The target is protein TusB.

Target sequence: MLHTLHRSPWLTDFAALLRLLSEGDELLLLQDGVTAAVDGNRYLESLRNAPIKVYALNEDLIARGLTGQISNDIILIDYTDFVRLTVKHPSQMAW

Starting nanobody, numbered sequentially like the target: QVQLQESGGGLVQAGGSLRLSCAASGTILDSDRLGWYRQAPGKERELVAGISYLGSAKYADSVKGRFTISRDNAKNTVYLQMNSLKPEDTAVYYCAVVRNTYYYRVSDVDYWGQGTQVTVSS

In silico complex, binder last:
């Protein structure tokens, strides 16, 4: 399953998101959700302990001026990669 | 640390083909982007092609339609298939790892290979 985070993690039930993650799930950070990818963010530590890959749309980072330090554990993607990720995961859940 | 070993370079006649390989060892991350760069005598090193973990490829205009980058994530190996080679493709070709960025600028490269010579005779 592909989980998508569209809002800043403090505006979302992030604890519920973490509890629903299973092995083989992936997380995509979009829009304001990309704020969870910034190095030093407390939500990032929780994601590092999860058994899943985390992606962030680079265009949303650029739009918010957040292209600084991004954690090594976050895979930066473009729109082409975004399409590939949605094809890989036909089941999706938005947060 | 990351170590990169290029292979597949050599001498080829114009119009010919070569396939470059680069085996990466050490700590390679899923977040790493892989690239091929080249440096001709007297010129600056330039991007040839780059590829993301999920397979999104970017090419220099001068090689578009002739070269194809691919990667095998299980083997931590990146390839460059070079078709329709021209004398101006003559250069040392370098494999590279780009970490923590979407961009493939030479200044963004974190690890370089030793390079492999490609020479295209007319």
């Amino acid at each position: 399953m592909l989980h998508t985070l569209h809002r800043s993690p403090w505006l979302t039930d992030f604890a519920a998101l973490l509890r629903l993650l299973s092995e083989g799930d992936e997380l995509l950070l979009l829009q304001d959700g990309v704020t969870a990818a910034v190095d030093g963010n407390r939500y990032l530590e929780s994601l590092r302990n999860a058994p899943i890959k985390v992606y962030a749309l680079n265009e949303d980072l650029i739009a918010r001026g957040l292209t600084g330090q991004i954690s090594n554990d976050i895979i930066l993607i473009d729109y082409t990669d975004f399409v590939r990720l949605t094809v890989k995961h036909p089941s999706q859940m938005a947060w | 640390q990351v170590q990169l070993q290029e292979s597949g370079g050599g001498l080829v006649q114009a119009g010919g083909s070569l396939r470059l390989s680069c085996a990466a060892s050490g700590t390679i991350l899923d977040s790493d982007r892989l690239g091929w760069y080249r440096q001709a005598p007297g010129k600056e090193r330039e991007l040839v092609a780059g590829i993301s973990y999920l397979g999104s490829a970017k090419y220099a205009d001068s090689v578009k339609g002739r070269f194809t980058i691919s990667r095998d994530n299980a083997k931590n190996t990146v390839y460059l298939q070079m078709n329709s080679l021209k004398p101006e493709d003559t250069a040392v070709y370098y494999c590279a790892v780009v970490r923590n960025t979407y961009y493939y600028r030479v200044s963004d490269v974190d690890y370089w290979g030793q390079g492999t010579q490609v020479t295209v005779s007319s």

All structures and binding outcomes here come from computational prediction, and none has been measured in the laboratory.

## Round 1: R33V+R105S

In the binder's CDR1, R33 hydrogen-bonds to the backbone of target L76, while R105 in CDR3 has no lasting contact. What happens when both arginines go?

Prediction: The variant ranks about the same, and the parent stays. Neither new residue engages the target, though binder Y102 now rests against target L76. The R33 hydrogen bond appears dispensable.

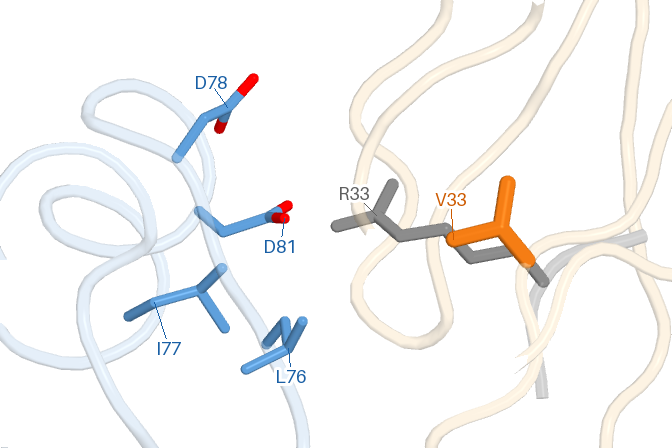
R33V near target L76, I77, D78 and D81, with the old side chain gray, the new one orange and target residues blue. Dashes in these pictures mark polar contacts in a single prediction; the text goes by what most predictions agree on, which may be fewer bonds.

## Round 2: S31M+S56R

Binder S31 in CDR1 hydrogen-bonds to the backbone of target N72. S56 in CDR2 bonds to target D78 and D81 and touches T80. How do longer side chains fare here?

Prediction: This is a far poorer predicted binder, and it is dropped. It has no reliable placement on the target. Either serine may occupy a space too tight for its replacement.

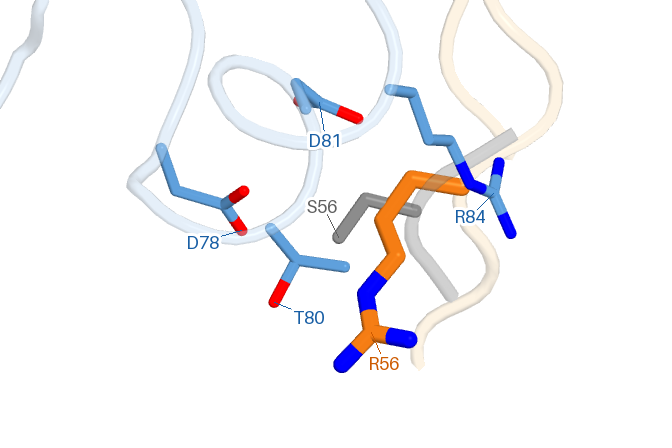
S56R with target D78, T80, D81 and R84.

## Round 3: Y103D

Binder Y103 in CDR3 only grazes target I62. What does a small acid do in place of this ring?

Prediction: Y103D ranks better and becomes the parent. D103 makes no lasting contact, but binder N100 trades its bond to target N72 for bonds to the backbones of target I74 and L76. The benefit may be indirect, through how CDR3 settles.

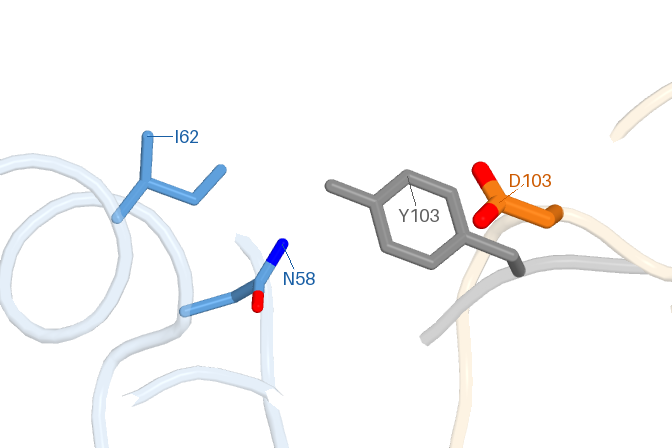
Y103D with target N58 and I62.

## Round 4: R33K+L54Y+T101E

Binder R33 bonds to the backbone of target L76, which T101 in CDR3 just brushes. L54 in CDR2 lies against target Y55 and D81. What follows from changing all three?

Prediction: The set is expected to hurt badly and is discarded. Y54 adds a hydrogen bond to target Y55 and reaches R84, K33 hardly meets target L76, and E101 has no lasting contact. Binder D30, S31 and Y53 each lose a contact, suggesting a shifted fit that cannot yet be blamed on one mutation.

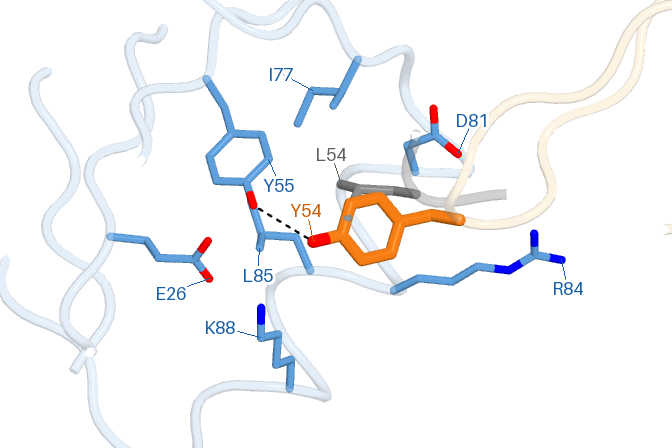
L54Y among target residues including Y55, D81, R84 and L85.

## Round 5: D110N

Binder D110 in CDR3 has no regular partner on the target. Does its charge matter?

Prediction: The ranking is essentially unchanged, so the parent is kept. N110 also stays clear of the target. Binder N100 returns to target N72 and releases I74 and L76, which suggests that its choice of partner counts for little.

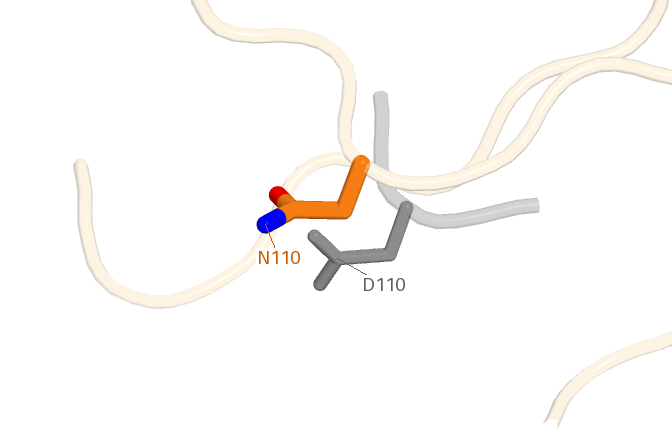
D110N, with no target residue close enough to be drawn.

## Round 6: G55A+S56K

In CDR2, the backbone of binder G55 hydrogen-bonds to target R84, and S56 bonds to target D78 and D81. What do a methyl group and a lysine do here?

Prediction: The pair ranks far worse and is set aside. No dependable binding arrangement emerges. Lysine might seem suited to the target's two aspartates, but this turn may need small residues more than complementary charge.

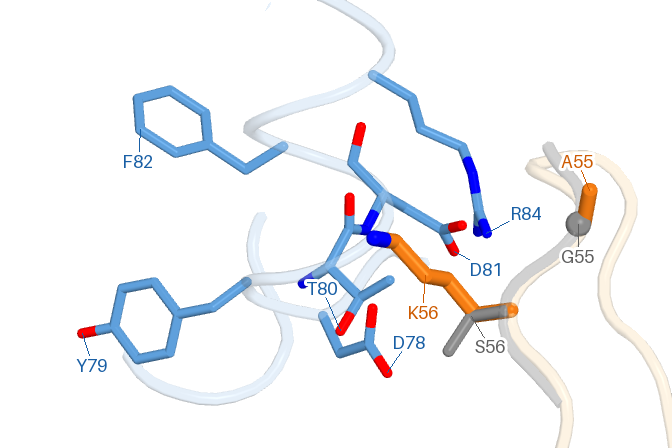
S56K and G55A, laid onto the earlier design's pose, near target residues including D78, T80, D81 and R84.

## Round 7: L54W+Y102N

Binder L54 touches target Y55 and D81. Y102 in CDR3 covers target N58, L76, I77 and D78, with hydrogen bonds to D78 and D81. What if the first grows and the second shrinks?

Prediction: A much poorer predicted binder results, and the parent stands. Its position on the target is uncertain. Crowding at 54, lost nonpolar surface at 102, or both could be responsible.

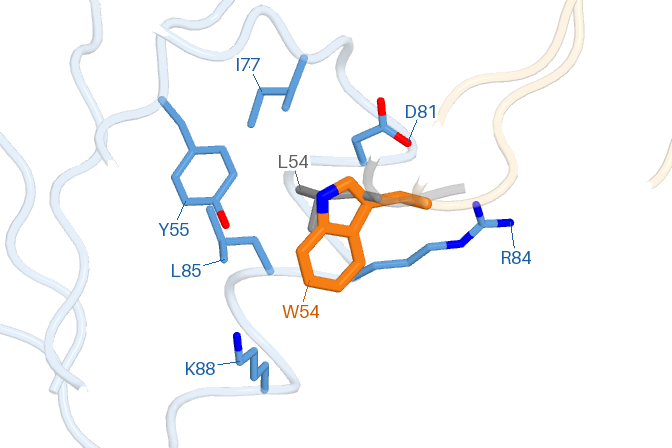
L54W with target Y55, I77, D81, R84, L85 and K88.

## Round 8: L29F+Y102D

Binder L29 in CDR1 skims target N72, while Y102 spans target N58 and L76 through D78. How do phenylalanine and aspartate compare?

Prediction: Together they are expected to hurt, and neither is kept. F29 still only skims target N72, and D102 makes just a hydrogen bond to target N58. The lost packing is a plausible cause, as is an acid placed near target D78 and D81.

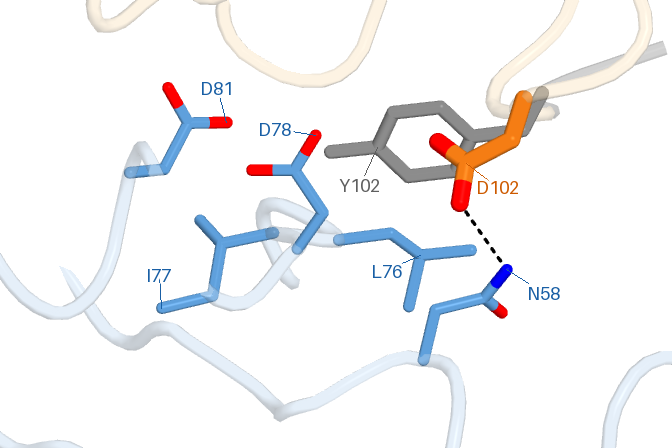
Y102D with target N58, L76, I77, D78 and D81.

## Round 9: L54Y

Binder L54 sits against target Y55 and D81. What does tyrosine do here on its own?

Prediction: L54Y ranks far worse and is rejected. This is despite hydrogen bonds to target Y55 and R84 and packing against D81 and R84. The contacts do not explain the loss, though the ring may be too bulky. This mutation alone could account for round 4.

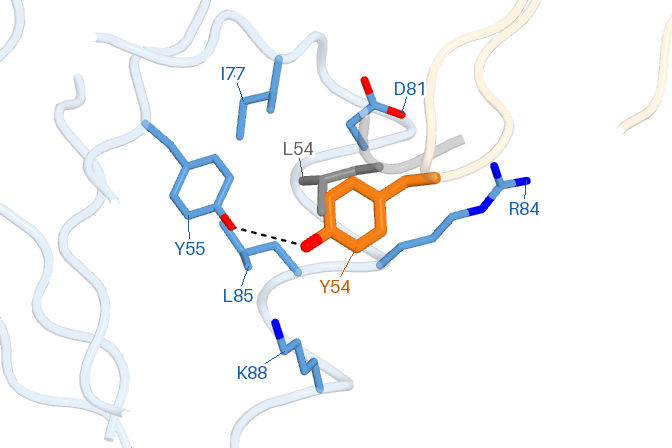
L54Y with target Y55, I77, D81, R84, L85 and K88.

## Round 10: N100M+Y102A

Binder N100 in CDR3 bonds to the backbones of target I74 and L76, and Y102 covers the patch from target N58 to D78. What happens with methionine at one and alanine at the other?

Prediction: The variant is a poorer predicted binder and is not carried forward. M100 takes over target N58, L76, I77 and D78, while A102 loses touch. Binder S31 moves from target N72 to I74 and L76, and binder R33 and Y53 lose contacts. Covering the patch from position 100 seems to rearrange the interface.

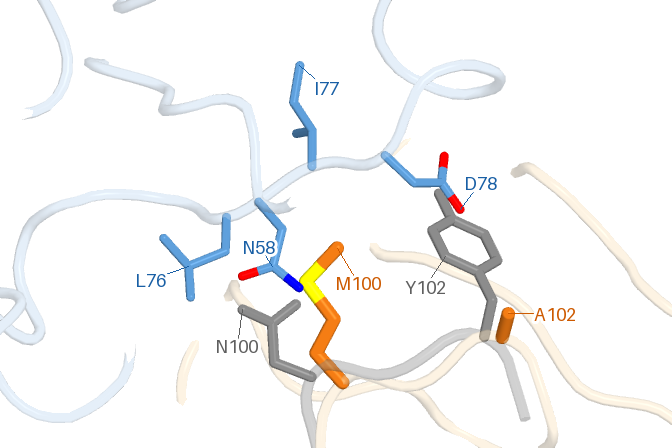
N100M and Y102A, with the old binder laid onto the new pose, near target N58, L76, I77 and D78.

## Round 11: S56T

Binder S56 hydrogen-bonds to target D78 and, through the backbone, to D81. What difference does one added methyl group make?

Prediction: S56T is expected to hurt, so serine stays. T56 touches target T80 and bonds to D81 and R84, but the D78 bond disappears, as does the bond from binder G55 to target R84. A tight turn would explain this, and would fit rounds 2 and 6.

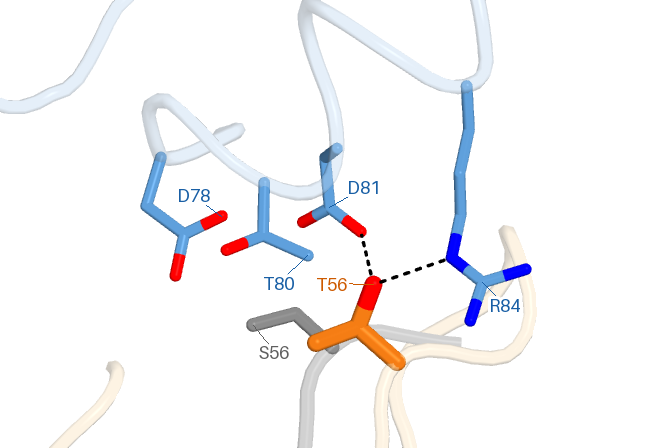
S56T with target D78, T80, D81 and R84.

## Round 12: R33L+D110N

Binder R33 bonds to the backbone of target L76, and D110 lies off the interface. What comes of neutralizing both?

Prediction: The pair ranks better and forms the new parent. Neither new residue holds the target, but binder L54 gains target L85 and binder Y102 gains a bond to target D78. Binder N100 releases target I74 and L76. Since D110N alone changed little, R33L probably contributes, alone or through the pairing, perhaps by letting neighbouring loops settle.

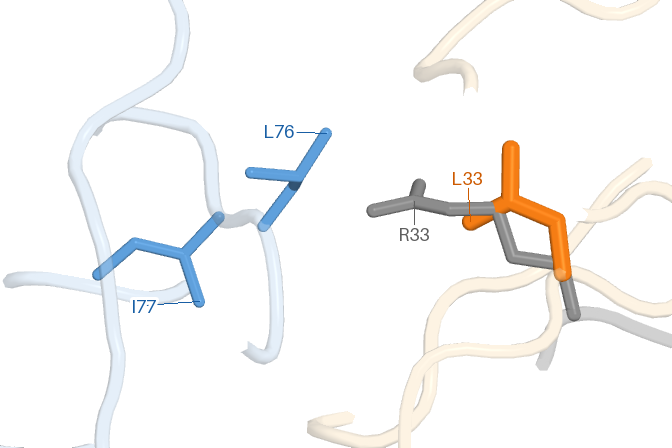
R33L with target L76 and I77.

## Round 13: L29N+D30W+Y102W

In CDR1, binder L29 touches target N72, and D30 forms a salt bridge with target K53 while contacting I75. Binder Y102 covers its patch and bonds to target D78. How do an asparagine and two tryptophans fare?

Prediction: This combination ranks far worse and is abandoned. N29 loses contact, W30 leans on target K53 and I75 without a salt bridge, and W102 covers the same patch without the hydrogen bond. The missing charge pair may matter, but the mutations cannot be separated.

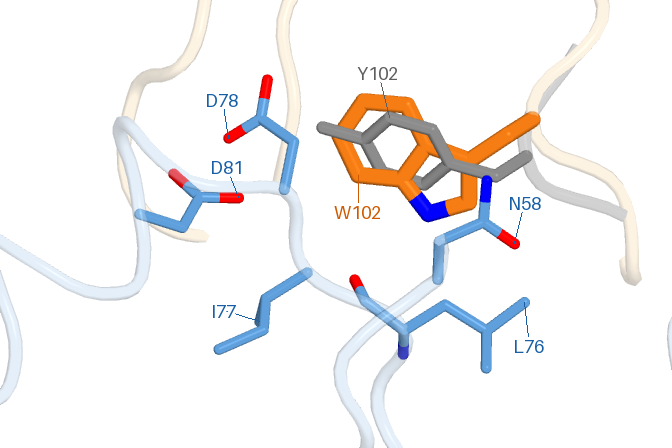
Y102W with target N58, L76, I77, D78 and D81.

## Round 14: L54F+G55F+Y102M

Binder L54 contacts target Y55, D81 and L85, G55 bonds to target R84, and Y102 lies across target N58 and L76 through D78. What do three hydrophobic replacements bring?

Prediction: They are expected to hurt greatly, and the parent remains. The binder finds no trustworthy docking position. Two adjacent rings may overfill the CDR2 turn, leaving the effect of M102 unknown.

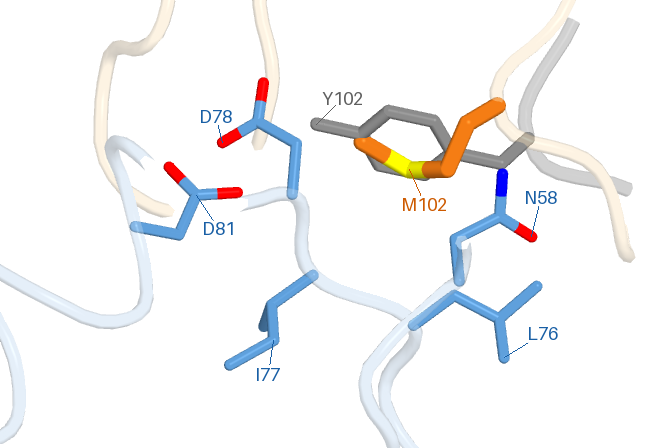
Y102M with target N58, L76, I77, D78 and D81.

## Round 15: L33V+Y102I+D108N

Binder L33 and, in CDR3, D108 have no lasting target contacts. Y102 touches target N58, L76, I77 and D78 and hydrogen-bonds to D78. What follows from two smaller side chains and one less charge?

Prediction: The result is a better predicted binder, and all three mutations join the parent. I102 keeps target N58, L76 and D78 without the hydrogen bond, and binder S31 gains target I75. V33 and N108 stay off the target. Isoleucine may fit more snugly, though this round cannot assign the credit.

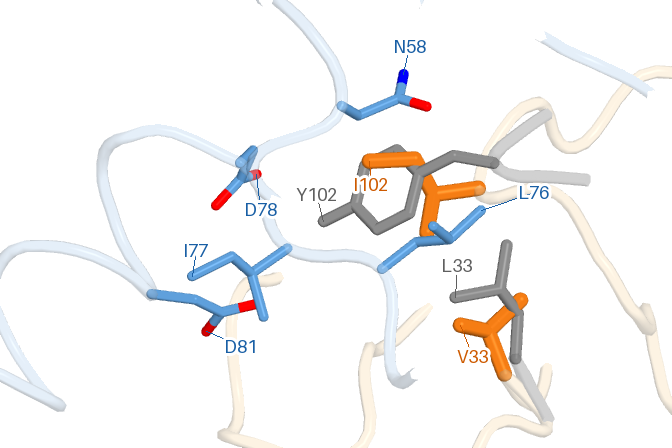
Y102I and L33V with target N58, L76, I77, D78 and D81.

## Round 16: I102Y

Binder I102 rests on target N58, L76 and D78. What does restoring tyrosine do?

Prediction: The reversal ranks far worse, so I102 stays. Y102 touches the same residues and regains its bond to target D78, while binder L54 adds target I77. Isoleucine clearly matters in this background. The contacts do not show why, but its compact, branched shape may suit the site.

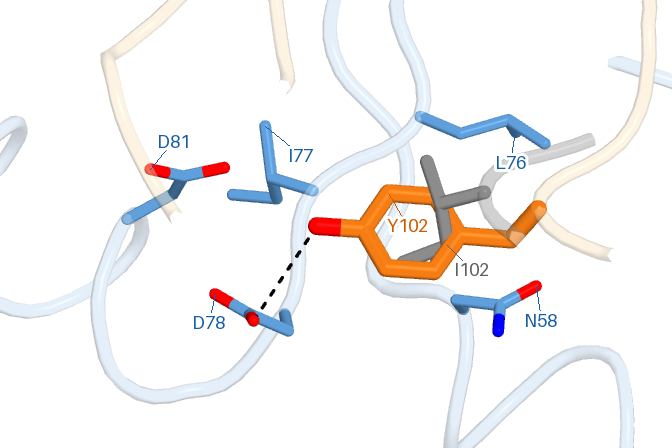
I102Y with target N58, L76, I77, D78 and D81.

## Round 17: L54F

Binder L54 nestles against target Y55, D81 and L85, with a backbone bond to R84. How does a ring without a hydroxyl behave here?

Prediction: L54F is a far poorer predicted binder, and leucine is retained. F54 keeps those contacts and adds packing against target R84. Binder Y53 loses target K53, and binder N100 bonds to target N72. Taken with L54Y, this points to ring size or shape as the likely problem.

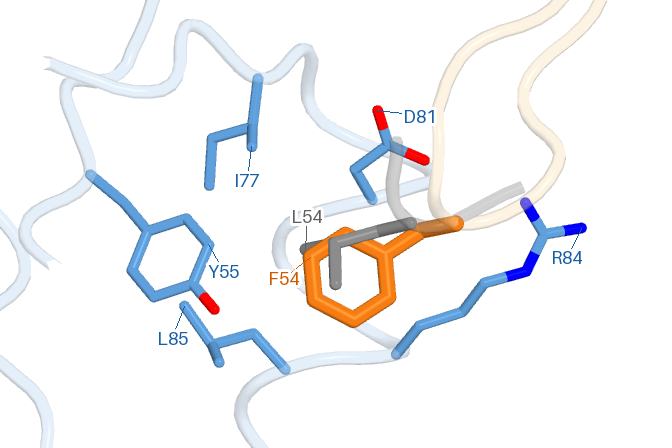
L54F with target Y55, I77, D81, R84 and L85.

## Round 18: D30A+G55Q+I102W

Binder D30 pairs with target K53, G55 bonds to target R84, and I102 touches target N58, L76 and D78. What is the effect of trimming the first and enlarging the others?

Prediction: The trio is expected to hurt severely and is not adopted. No convincing complex forms. The lost salt bridge, a crowded turn or the large ring could each contribute.

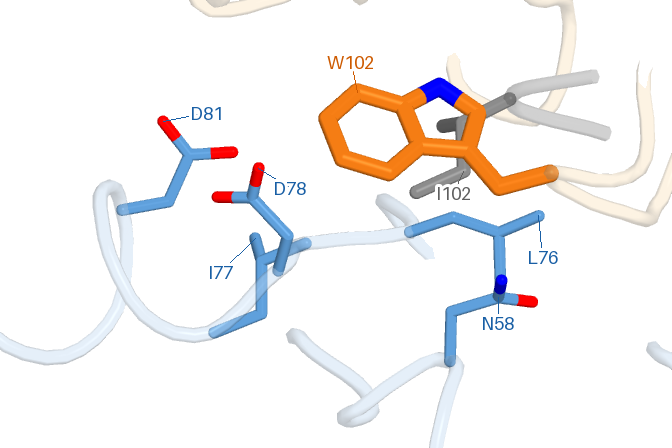
I102W with target N58, L76, I77, D78 and D81.

## What TusB wants from a binder

The best design is the parent from round 15, carrying R33V+Y102I+Y103D+D108N+D110N. It ranks far better than the start, and its predicted interface is moderately confident.

Final sequence: QVQLQESGGGLVQAGGSLRLSCAASGTILDSDVLGWYRQAPGKERELVAGISYLGSAKYADSVKGRFTISRDNAKNTVYLQMNSLKPEDTAVYYCAVVRNTIDYRVSNVNYWGQGTQVTVSS

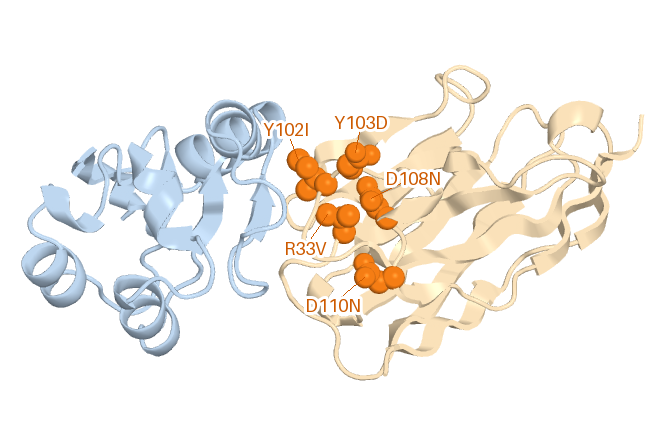
The whole final complex, with the target pale blue, the binder pale orange and side chains that differ from the start as orange spheres.

The predictions favor a compact CDR2 against the target's helical T80, D81, R84 and L85. Leucine suits binder position 54, where it also meets target Y55, and serine suits 56, where it bonds to target D78. Glycine looks safest at 55, although it was only replaced alongside other mutations. Binder S52 bonds to target D81 and Y53 touches target K53 and I75, but neither was varied.

In CDR3, the predictions favor isoleucine over tyrosine at binder position 102, against target N58, L76 and D78, and aspartate over tyrosine at 103. Binder N100 bonds to the target's backbone at I70. In CDR1, the best design keeps an acid at 30 for target K53, with L29 and S31 beside target N72, though none was tested alone. Position 33 accepts a small hydrophobic residue with no target contact.

The predictions disfavor rings at binder positions 54 and 102 and larger side chains in the turn at 55 and 56. Extra hydrogen bonds are a poor guide here, since tyrosine adds them at both 54 and 102 and still ranks far worse.